# Substitutions in a minibinder against the AbiEii toxin

The target is the nucleotidyltransferase AbiEii toxin of a type IV toxin-antitoxin system from Flavobacteriales.

Target sequence: MLSKSIEQLENDYWKDEIEFPSNLVINCHKYRKIPIKDLTIEQLRLLISQKIGIEYLTELAIKKLELNILAEGDLYEGDLLQAVLSLPTEFWNEKQTEFLTLQNLVEKNSELIKTELGEKKFDRINEKIKASAQQSTVVKNK

Starting binder sequence: SSGFPAFYLVKTLLETVEKEGKAAGLSEAERLEIIIEGLEMFIEEQEDEILRDELKKALKELQEALEKVLQ

Folding the sequences together gives this model.
């Protein structure tokens, strides 16, 4: 439900009783209260990189990447893509449609990614995709 | 796969040091110094670049907080 926040979707309300000098922790608490339809690129990047609400957020993030594969939050150009690619293989085993979409999106935008982020980062992106795809195959054979 | 999320490590460290440090009578500066040392250890152990960058960002914020307290 796009009008619900992560804390509503998870039915898990975190306590905010301890003062936190770190924006990382403060923002994770705060962004879990925002309706997911209203999350910005940076808010999606942060929550996904921290593995918060990923079962609800991954499709939304991929839609943002369809519009701009190099969508940038607060860290660097392409940091949303990197956050999505950081999700573990076991997550992708249950989200294979989204994984195939992501894989095709990276392939379609290969030249743009190489040009803007460089070949070294592009190679690491492809290694991440290959590792997730190979792990899925191994699990199936067992 | 690549360890605990950075927010969880930071939150747990903050909560533990604040609770135990206050019980032990440590000043805010002393608690911040312990938190900073803990973050430095997490950063050295972290192989994931995204998690390490998030921890370094948190470390910088806490170092600035310590400088402010010591002024």
């Amino acid at each position: 439900m796009l009008s619900k926040s992560i804390e509503q979707l998870e039915n898990d309300y975190w306590k905010d009783e301890i003062e936190f000098p770190s924006n990382l922790v403060i923002n994770c608490h705060k962004y879990r209260k925002i309706p997911i339809k209203d999350l910005t690129i940076e808010q999606l990047r942060l929550l996904i990189s921290q593995k918060i609400g990923i079962e609800y957020l991954t499709e939304l993030a991929i839609k943002k990447l369809e519009l701009n594969i190099l969508a940038e939050g607060d860290l660097y150009e392409g940091d949303l893509l990197q956050a999505v690619l950081s999700l573990p293989t076991e997550f992708w085993n249950e989200k294979q449609t989204e994984f195939l979409t992501l894989q095709n999106l990276v392939e379609k935008n290969s030249e743009l990614i190489k040009t803007e982020l460089g070949e070294k980062k592009f190679d690491r992106i492809n290694e991440k995709i290959k590792a997730s795809a190979q792990q899925s195959t191994v699990v199936k054979n067992k | 796969s690549s360890g605990f999320p950075a927010f969880y490590l930071v939150k747990t460290l903050l909560e533990t040091v604040e609770k135990e440090g206050k019980a032990a009578g440590l000043s805010e500066a002393e608690r911040l110094e312990i938190i900073i040392e803990g973050l430095e250890m997490f950063i050295e152990e972290q192989e994931d670049e995204i998690l390490r960058d998030e921890l370094k960002k948190a470390l910088k914020e806490l170092q600035e907080a310590l400088e402010k307290v010591l002024q």

All structures and binding effects described here are computed predictions, not measurements.

(1) The first candidate carries K11S and E61S. Binder Lys11 rests against target Val25 and hydrogen-bonds to His29, while binder Glu61 hydrogen-bonds to the backbone and side chain of target Asn23. Computed binding drops sharply. No reliable pose emerges; serine is probably too short to keep these contacts.

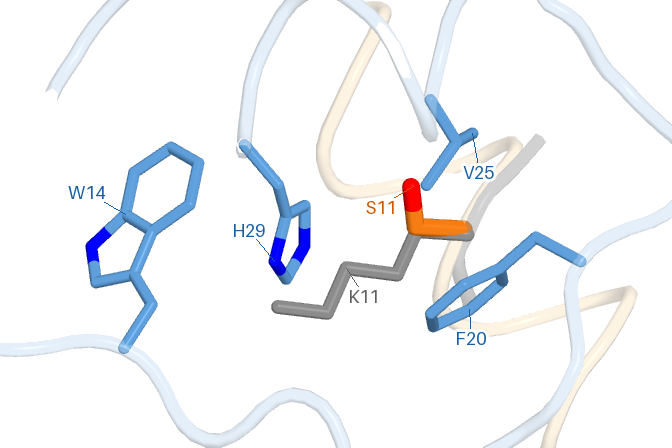
K11S near target Trp14, Phe20, Val25 and His29, with the old side chain gray, the new orange and target residues blue. Dashes in these pictures mark polar contacts in a single prediction; the text follows the consensus of the predictions, so the two can differ.

(2) L14K and E15H replace two helix 1 residues that touch target Phe20, with binder Leu14 also reaching target Pro21. The candidate ranks worse than the start and cannot be placed confidently. A charged lysine may suit this nonpolar patch poorly.

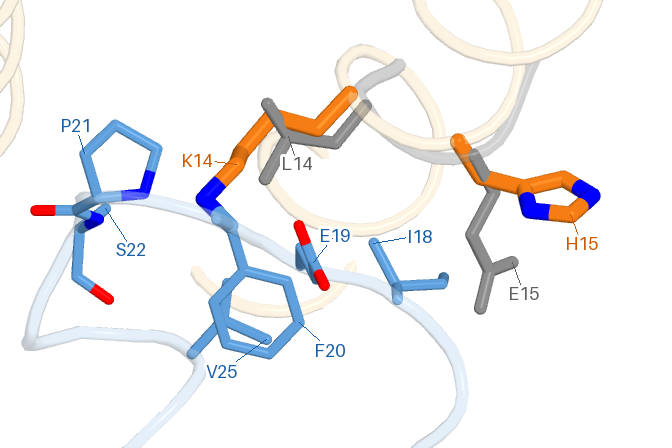
L14K and E15H near target Phe20 and Pro21.

(3) S1M and V69A alter residues near the binder's ends, neither in steady contact with the target. Computed binding is essentially unchanged, and the starting design is retained. The new residues also make no lasting contact, which probably explains the indifference.

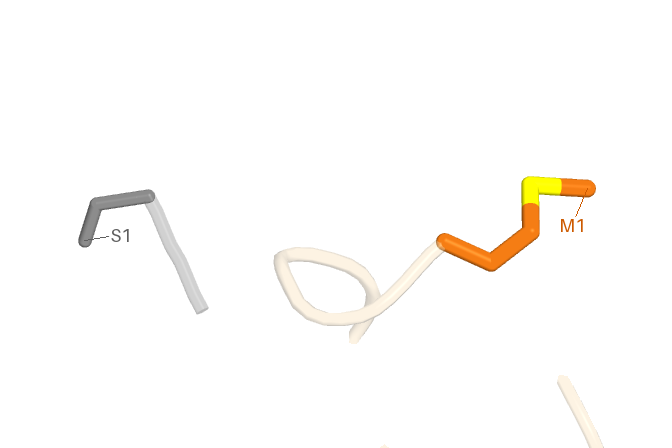
S1M, with no target residue close enough to draw.

(4) L14W enlarges the side chain against target Phe20 and Pro21, and E61T shortens the one bonded to target Asn23. Computed binding goes down, and the pose is uncertain. Tryptophan may crowd the target loop, or threonine may fall short of its partner.

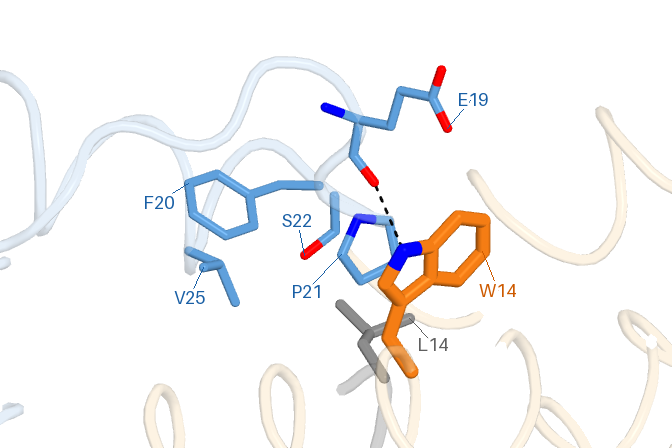
L14W near target Phe20, Pro21 and Ser22.

(5) L51N and L62F replace helix 3 leucines, the first grazing target Ser49 and Gln50, the second lying against target Pro21. This candidate ranks far better and becomes the best design so far. Binder Asn51 hydrogen-bonds to target Gln50, and binder Phe62 meets target Phe20 and Ser22. Both the amide pairing and the broader aromatic surface plausibly help, though their effects are not separated.

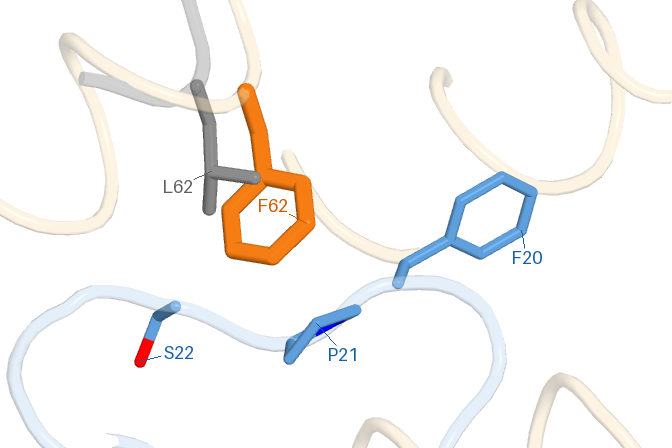
L62F near target Phe20, Pro21 and Ser22.

(6) K22Y replaces a lysine salt-bridged to target Glu19, and I50L reshapes a side chain touching target Gln82. Computed binding falls far below the best design so far. Binder Tyr22 has no steady partner, while Leu50 contacts target Tyr76 and Gln82. The lost charge pair or the altered branching could be responsible.

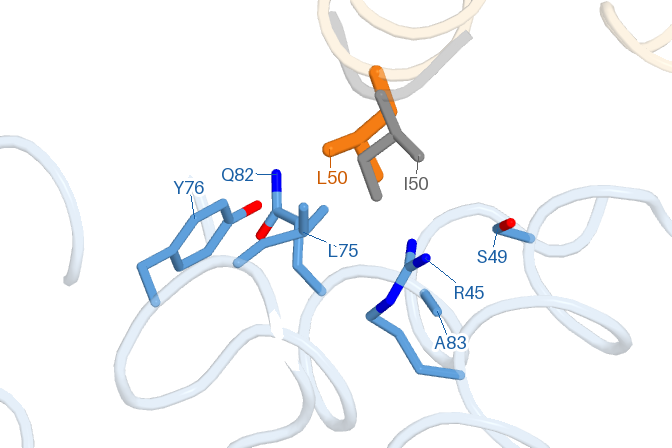
I50L near target Tyr76, Gln82 and Ala83.

(7) E54Y and E61Y exchange glutamates for tyrosines. Binder Glu54 touches target Leu24 and pairs with Arg45; binder Glu61 bonds to target Asn23. The result ranks far worse, with no dependable pose. Bulky neutral rings probably cannot reproduce the carboxylates' polar contacts.

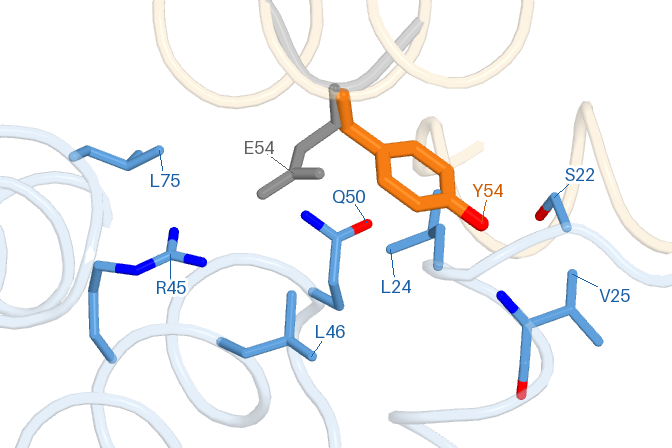
E54Y near target Leu24 and Arg45.

(8) A6R, V10S and E28M come together. Binder Ala6 makes a backbone hydrogen bond to target Gln50, while binder Val10 and Glu28 touch target Val25 and Phe20, respectively. Computed binding goes down steeply. The binder's placement is unresolved, so lost nonpolar contact or crowding by arginine remains conjecture.

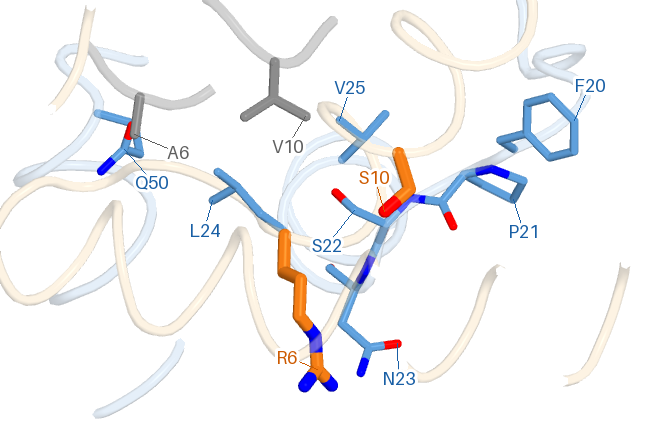
V10S and A6R near target Leu24, Val25 and Gln50.

(9) This candidate combines F7Y, L14Y and E54I. Binder Phe7 sits among target Trp14, Leu24, Val25, Cys28, His29, Gln50 and Ile52. Binder Leu14 now touches target Ile18 and Phe20, and binder Glu54 engages target Leu24 and Arg45. The candidate ranks better, and all three substitutions are kept. Tyr7 adds a hydrogen bond to target His29, Tyr14 covers target Phe20 and Pro21, and Ile54 stays on target Leu24 without the salt bridge. The tyrosines' contacts may account for the gain, but none of the substitutions is isolated.

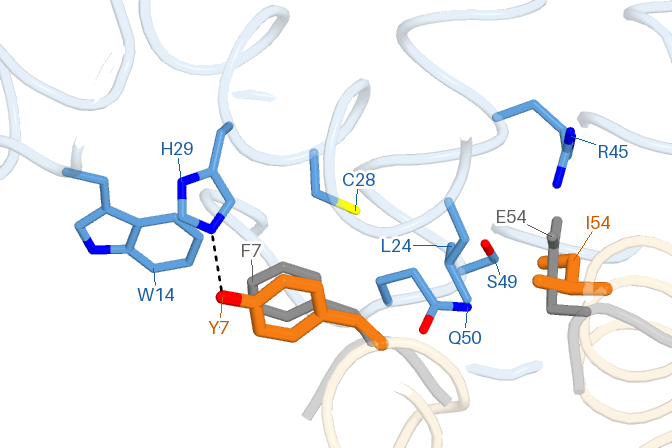
F7Y and E54I near target Trp14, Leu24, His29 and Arg45.

(10) Y7V and Y14M remove the rings facing target His29 and Phe20, and K57N replaces a lysine that only brushes target Asp74. The candidate ranks far worse. Val7 loses target His29, Met14 loses target Pro21, and Asn57 holds no steady contact. Binder Glu49 also loses its salt bridges to target Lys121 and Arg124. The smaller side chains probably fill the aromatic sites less well.

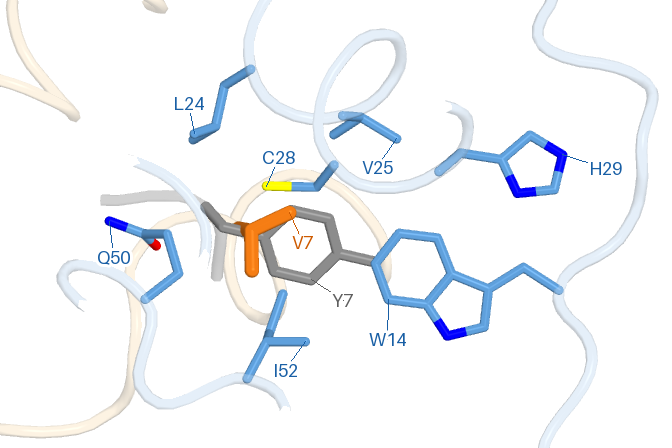
Y7V near target Trp14, Cys28 and His29.

(11) P5H changes a proline resting on target Gln50, and Y7K replaces the tyrosine lodged among target Trp14, Val25, Cys28 and His29. A large fall in computed binding follows, and no trustworthy pose is obtained. Burying a charge in this largely nonpolar pocket is a likely cost.

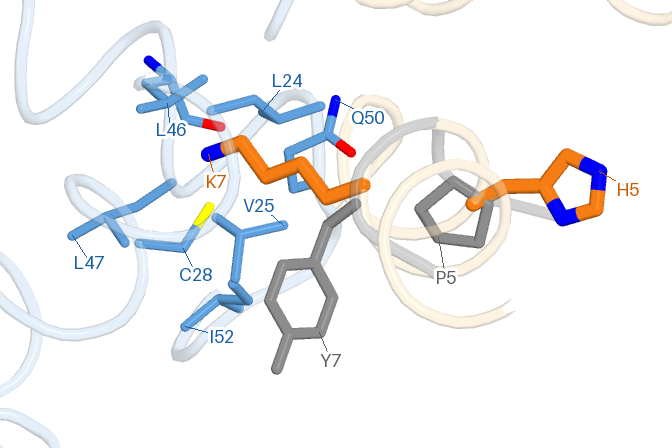
Y7K and P5H near target Val25, Cys28 and Gln50.

(12) A58P replaces an alanine that grazes target Ser22, and E61M removes the carboxylate now hydrogen-bonded to target Ser22 and Asn23. This pair ranks far worse. Pro58 makes only marginal contact, and Met61 lies against target Pro21 and Ser22 without the hydrogen bonds. Their loss may be compounded by proline distorting helix 3.

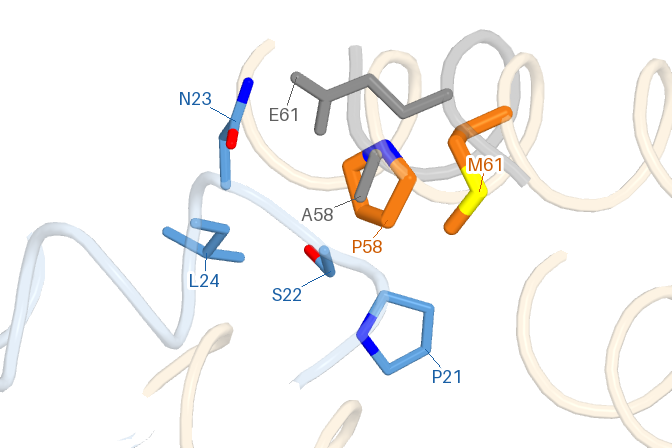
E61M and A58P near target Pro21, Ser22 and Asn23.

(13) I50W and N51T alter neighbors. Binder Ile50 nestles among target Arg45, Ser49, Leu75, Asp79, Gln82 and Ala83, and binder Asn51 bonds to target Gln50. Computed binding is much lower. Trp50 retains only target Gln82 and Ala83, Thr51 has no steady partner, and the salt bridges of binder Glu49 disappear. Tryptophan seems too large for the site, and threonine may be too short.

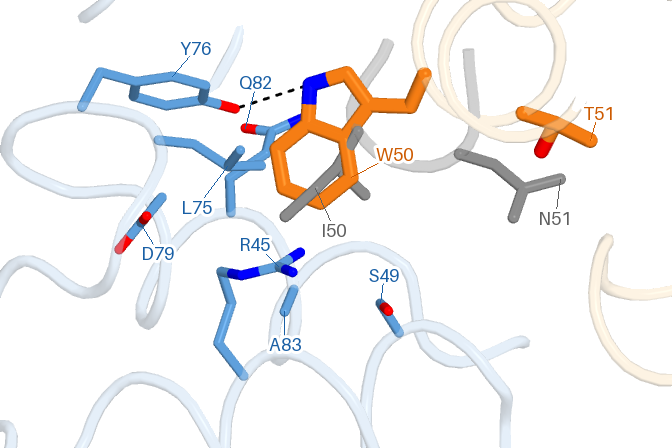
I50W and N51T near target Arg45, Gln82 and Ala83.

(14) D53I replaces an aspartate hydrogen-bonded to target Tyr76, and A65L extends an alanine that scarcely reaches target Pro21. Computed binding goes up, making this the best design so far. Ile53 lies across target Leu75 and Tyr76, and Leu65 settles against target Pro21. Added hydrophobic contact with these two loops apparently outweighs the lost hydrogen bond.

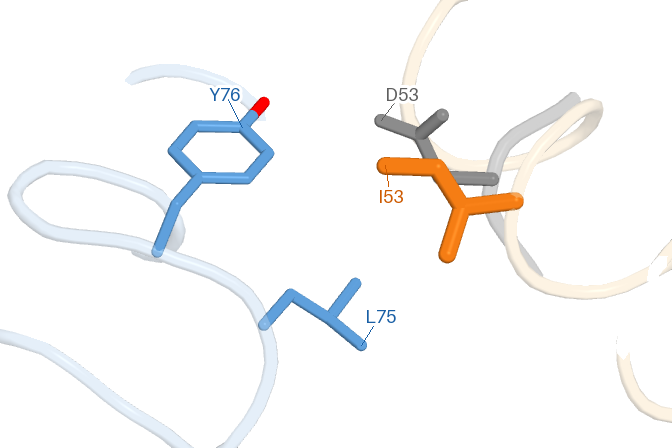
D53I near target Leu75 and Tyr76.

(15) E15R reverses a negative charge close to target Glu17, E61L replaces the hydrogen-bond partner of target Ser22 and Asn23, and F62L removes a ring touching target Pro21. The candidate ranks far worse and lacks a well-defined pose. Any relief of charge repulsion is presumably overwhelmed by losses at binder positions 61 and 62.

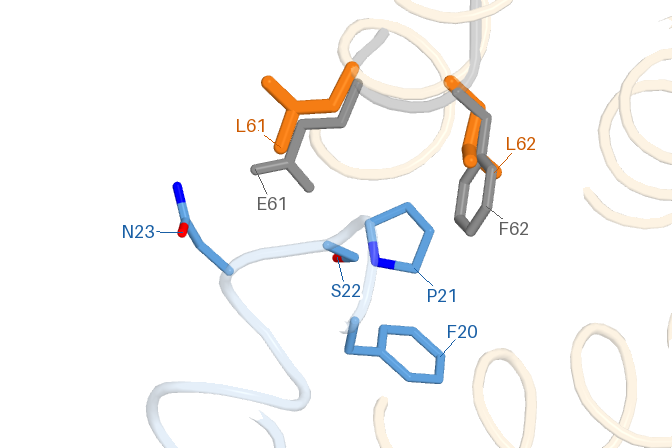
E61L and F62L near target Pro21, Ser22 and Asn23.

(16) A6H and V10F enlarge two residues: the alanine bonds through its backbone to target Gln50, and the valine touches target Phe20 and Leu24. Computed binding declines greatly. His6 keeps the backbone bond and Phe10 additionally reaches target Ser22 and Val25, but binder Pro5 loses target Gln50 and Lys51, and binder Tyr7 loses target Val25. The extra bulk may shift the start of helix 1.

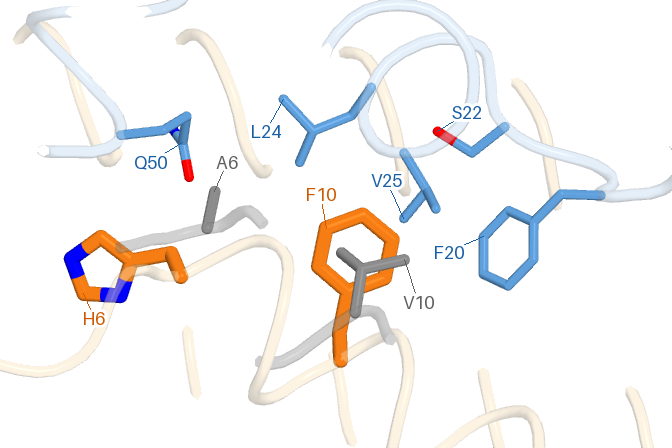
V10F and A6H near target Phe20, Leu24 and Gln50.

(17) N51Q lengthens the amide bonded to target Gln50, and I54E restores glutamate in place of the isoleucine on target Leu24. The ranking is about level, and neither substitution is kept. Gln51 bonds to target Gln50 and the Ser49 backbone, while binder Glu54 touches target Leu24 and regains the Arg45 salt bridge. Each seems to preserve its position's main role, although opposing effects could cancel.

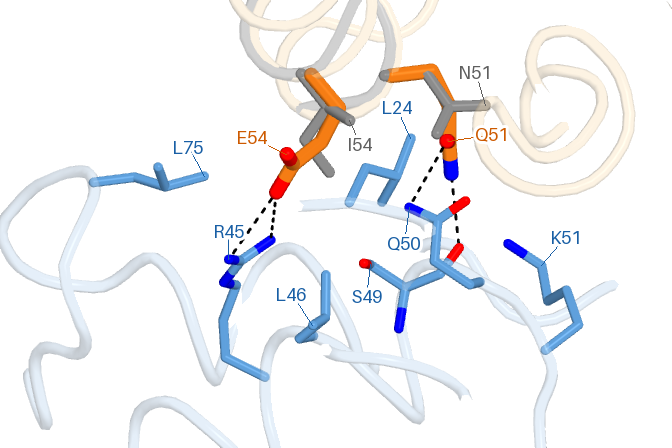
I54E and N51Q near target Leu24, Arg45, Ser49 and Gln50.

The best design overall is candidate 14, which carries F7Y, L14Y, L51N, D53I, E54I, L62F and A65L. It ranks far better than the start, and its interface is predicted with confidence.

Final binder sequence: SSGFPAYYLVKTLYETVEKEGKAAGLSEAERLEIIIEGLEMFIEEQEDEINRIILKKALKEFQELLEKVLQ

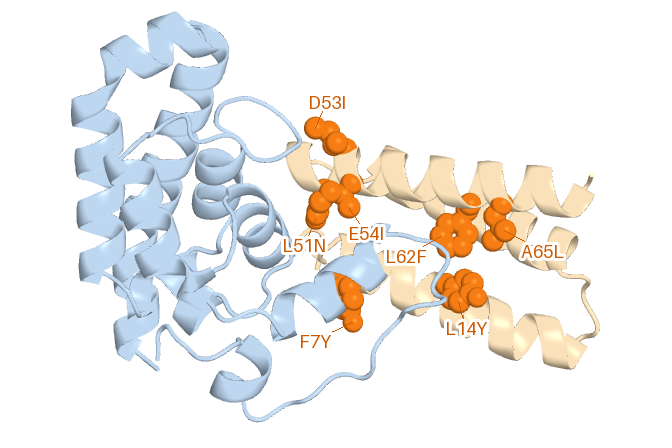
The final complex, with the target pale blue, the binder pale orange and side chains that differ from the start as orange spheres.

Because the substitutions come in groups, preferences at single positions are inferences. On binder helix 1, the predictions favor an aromatic residue at position 7, where tyrosine fills the pocket by target Trp14 and bonds to His29. They also favor tyrosine at 14, over target Phe20 and Pro21, and compact residues at binder positions 6 and 10.

On helix 3, they favor isoleucine at 50 beside target Gln82, an amide at 51 for target Gln50, and glutamate at 61 for target Ser22 and Asn23. Hydrophobic side chains suit position 53, against target Leu75 and Tyr76, and positions 62 and 65, around target Pro21. Position 54 appears to accept isoleucine or glutamate.

Changes to avoid, as they appear in candidates with lower computed binding, include replacing binder Glu61, placing lysine at 7 or 14, adding bulk at 6, 10 or 50, and putting proline within helix 3.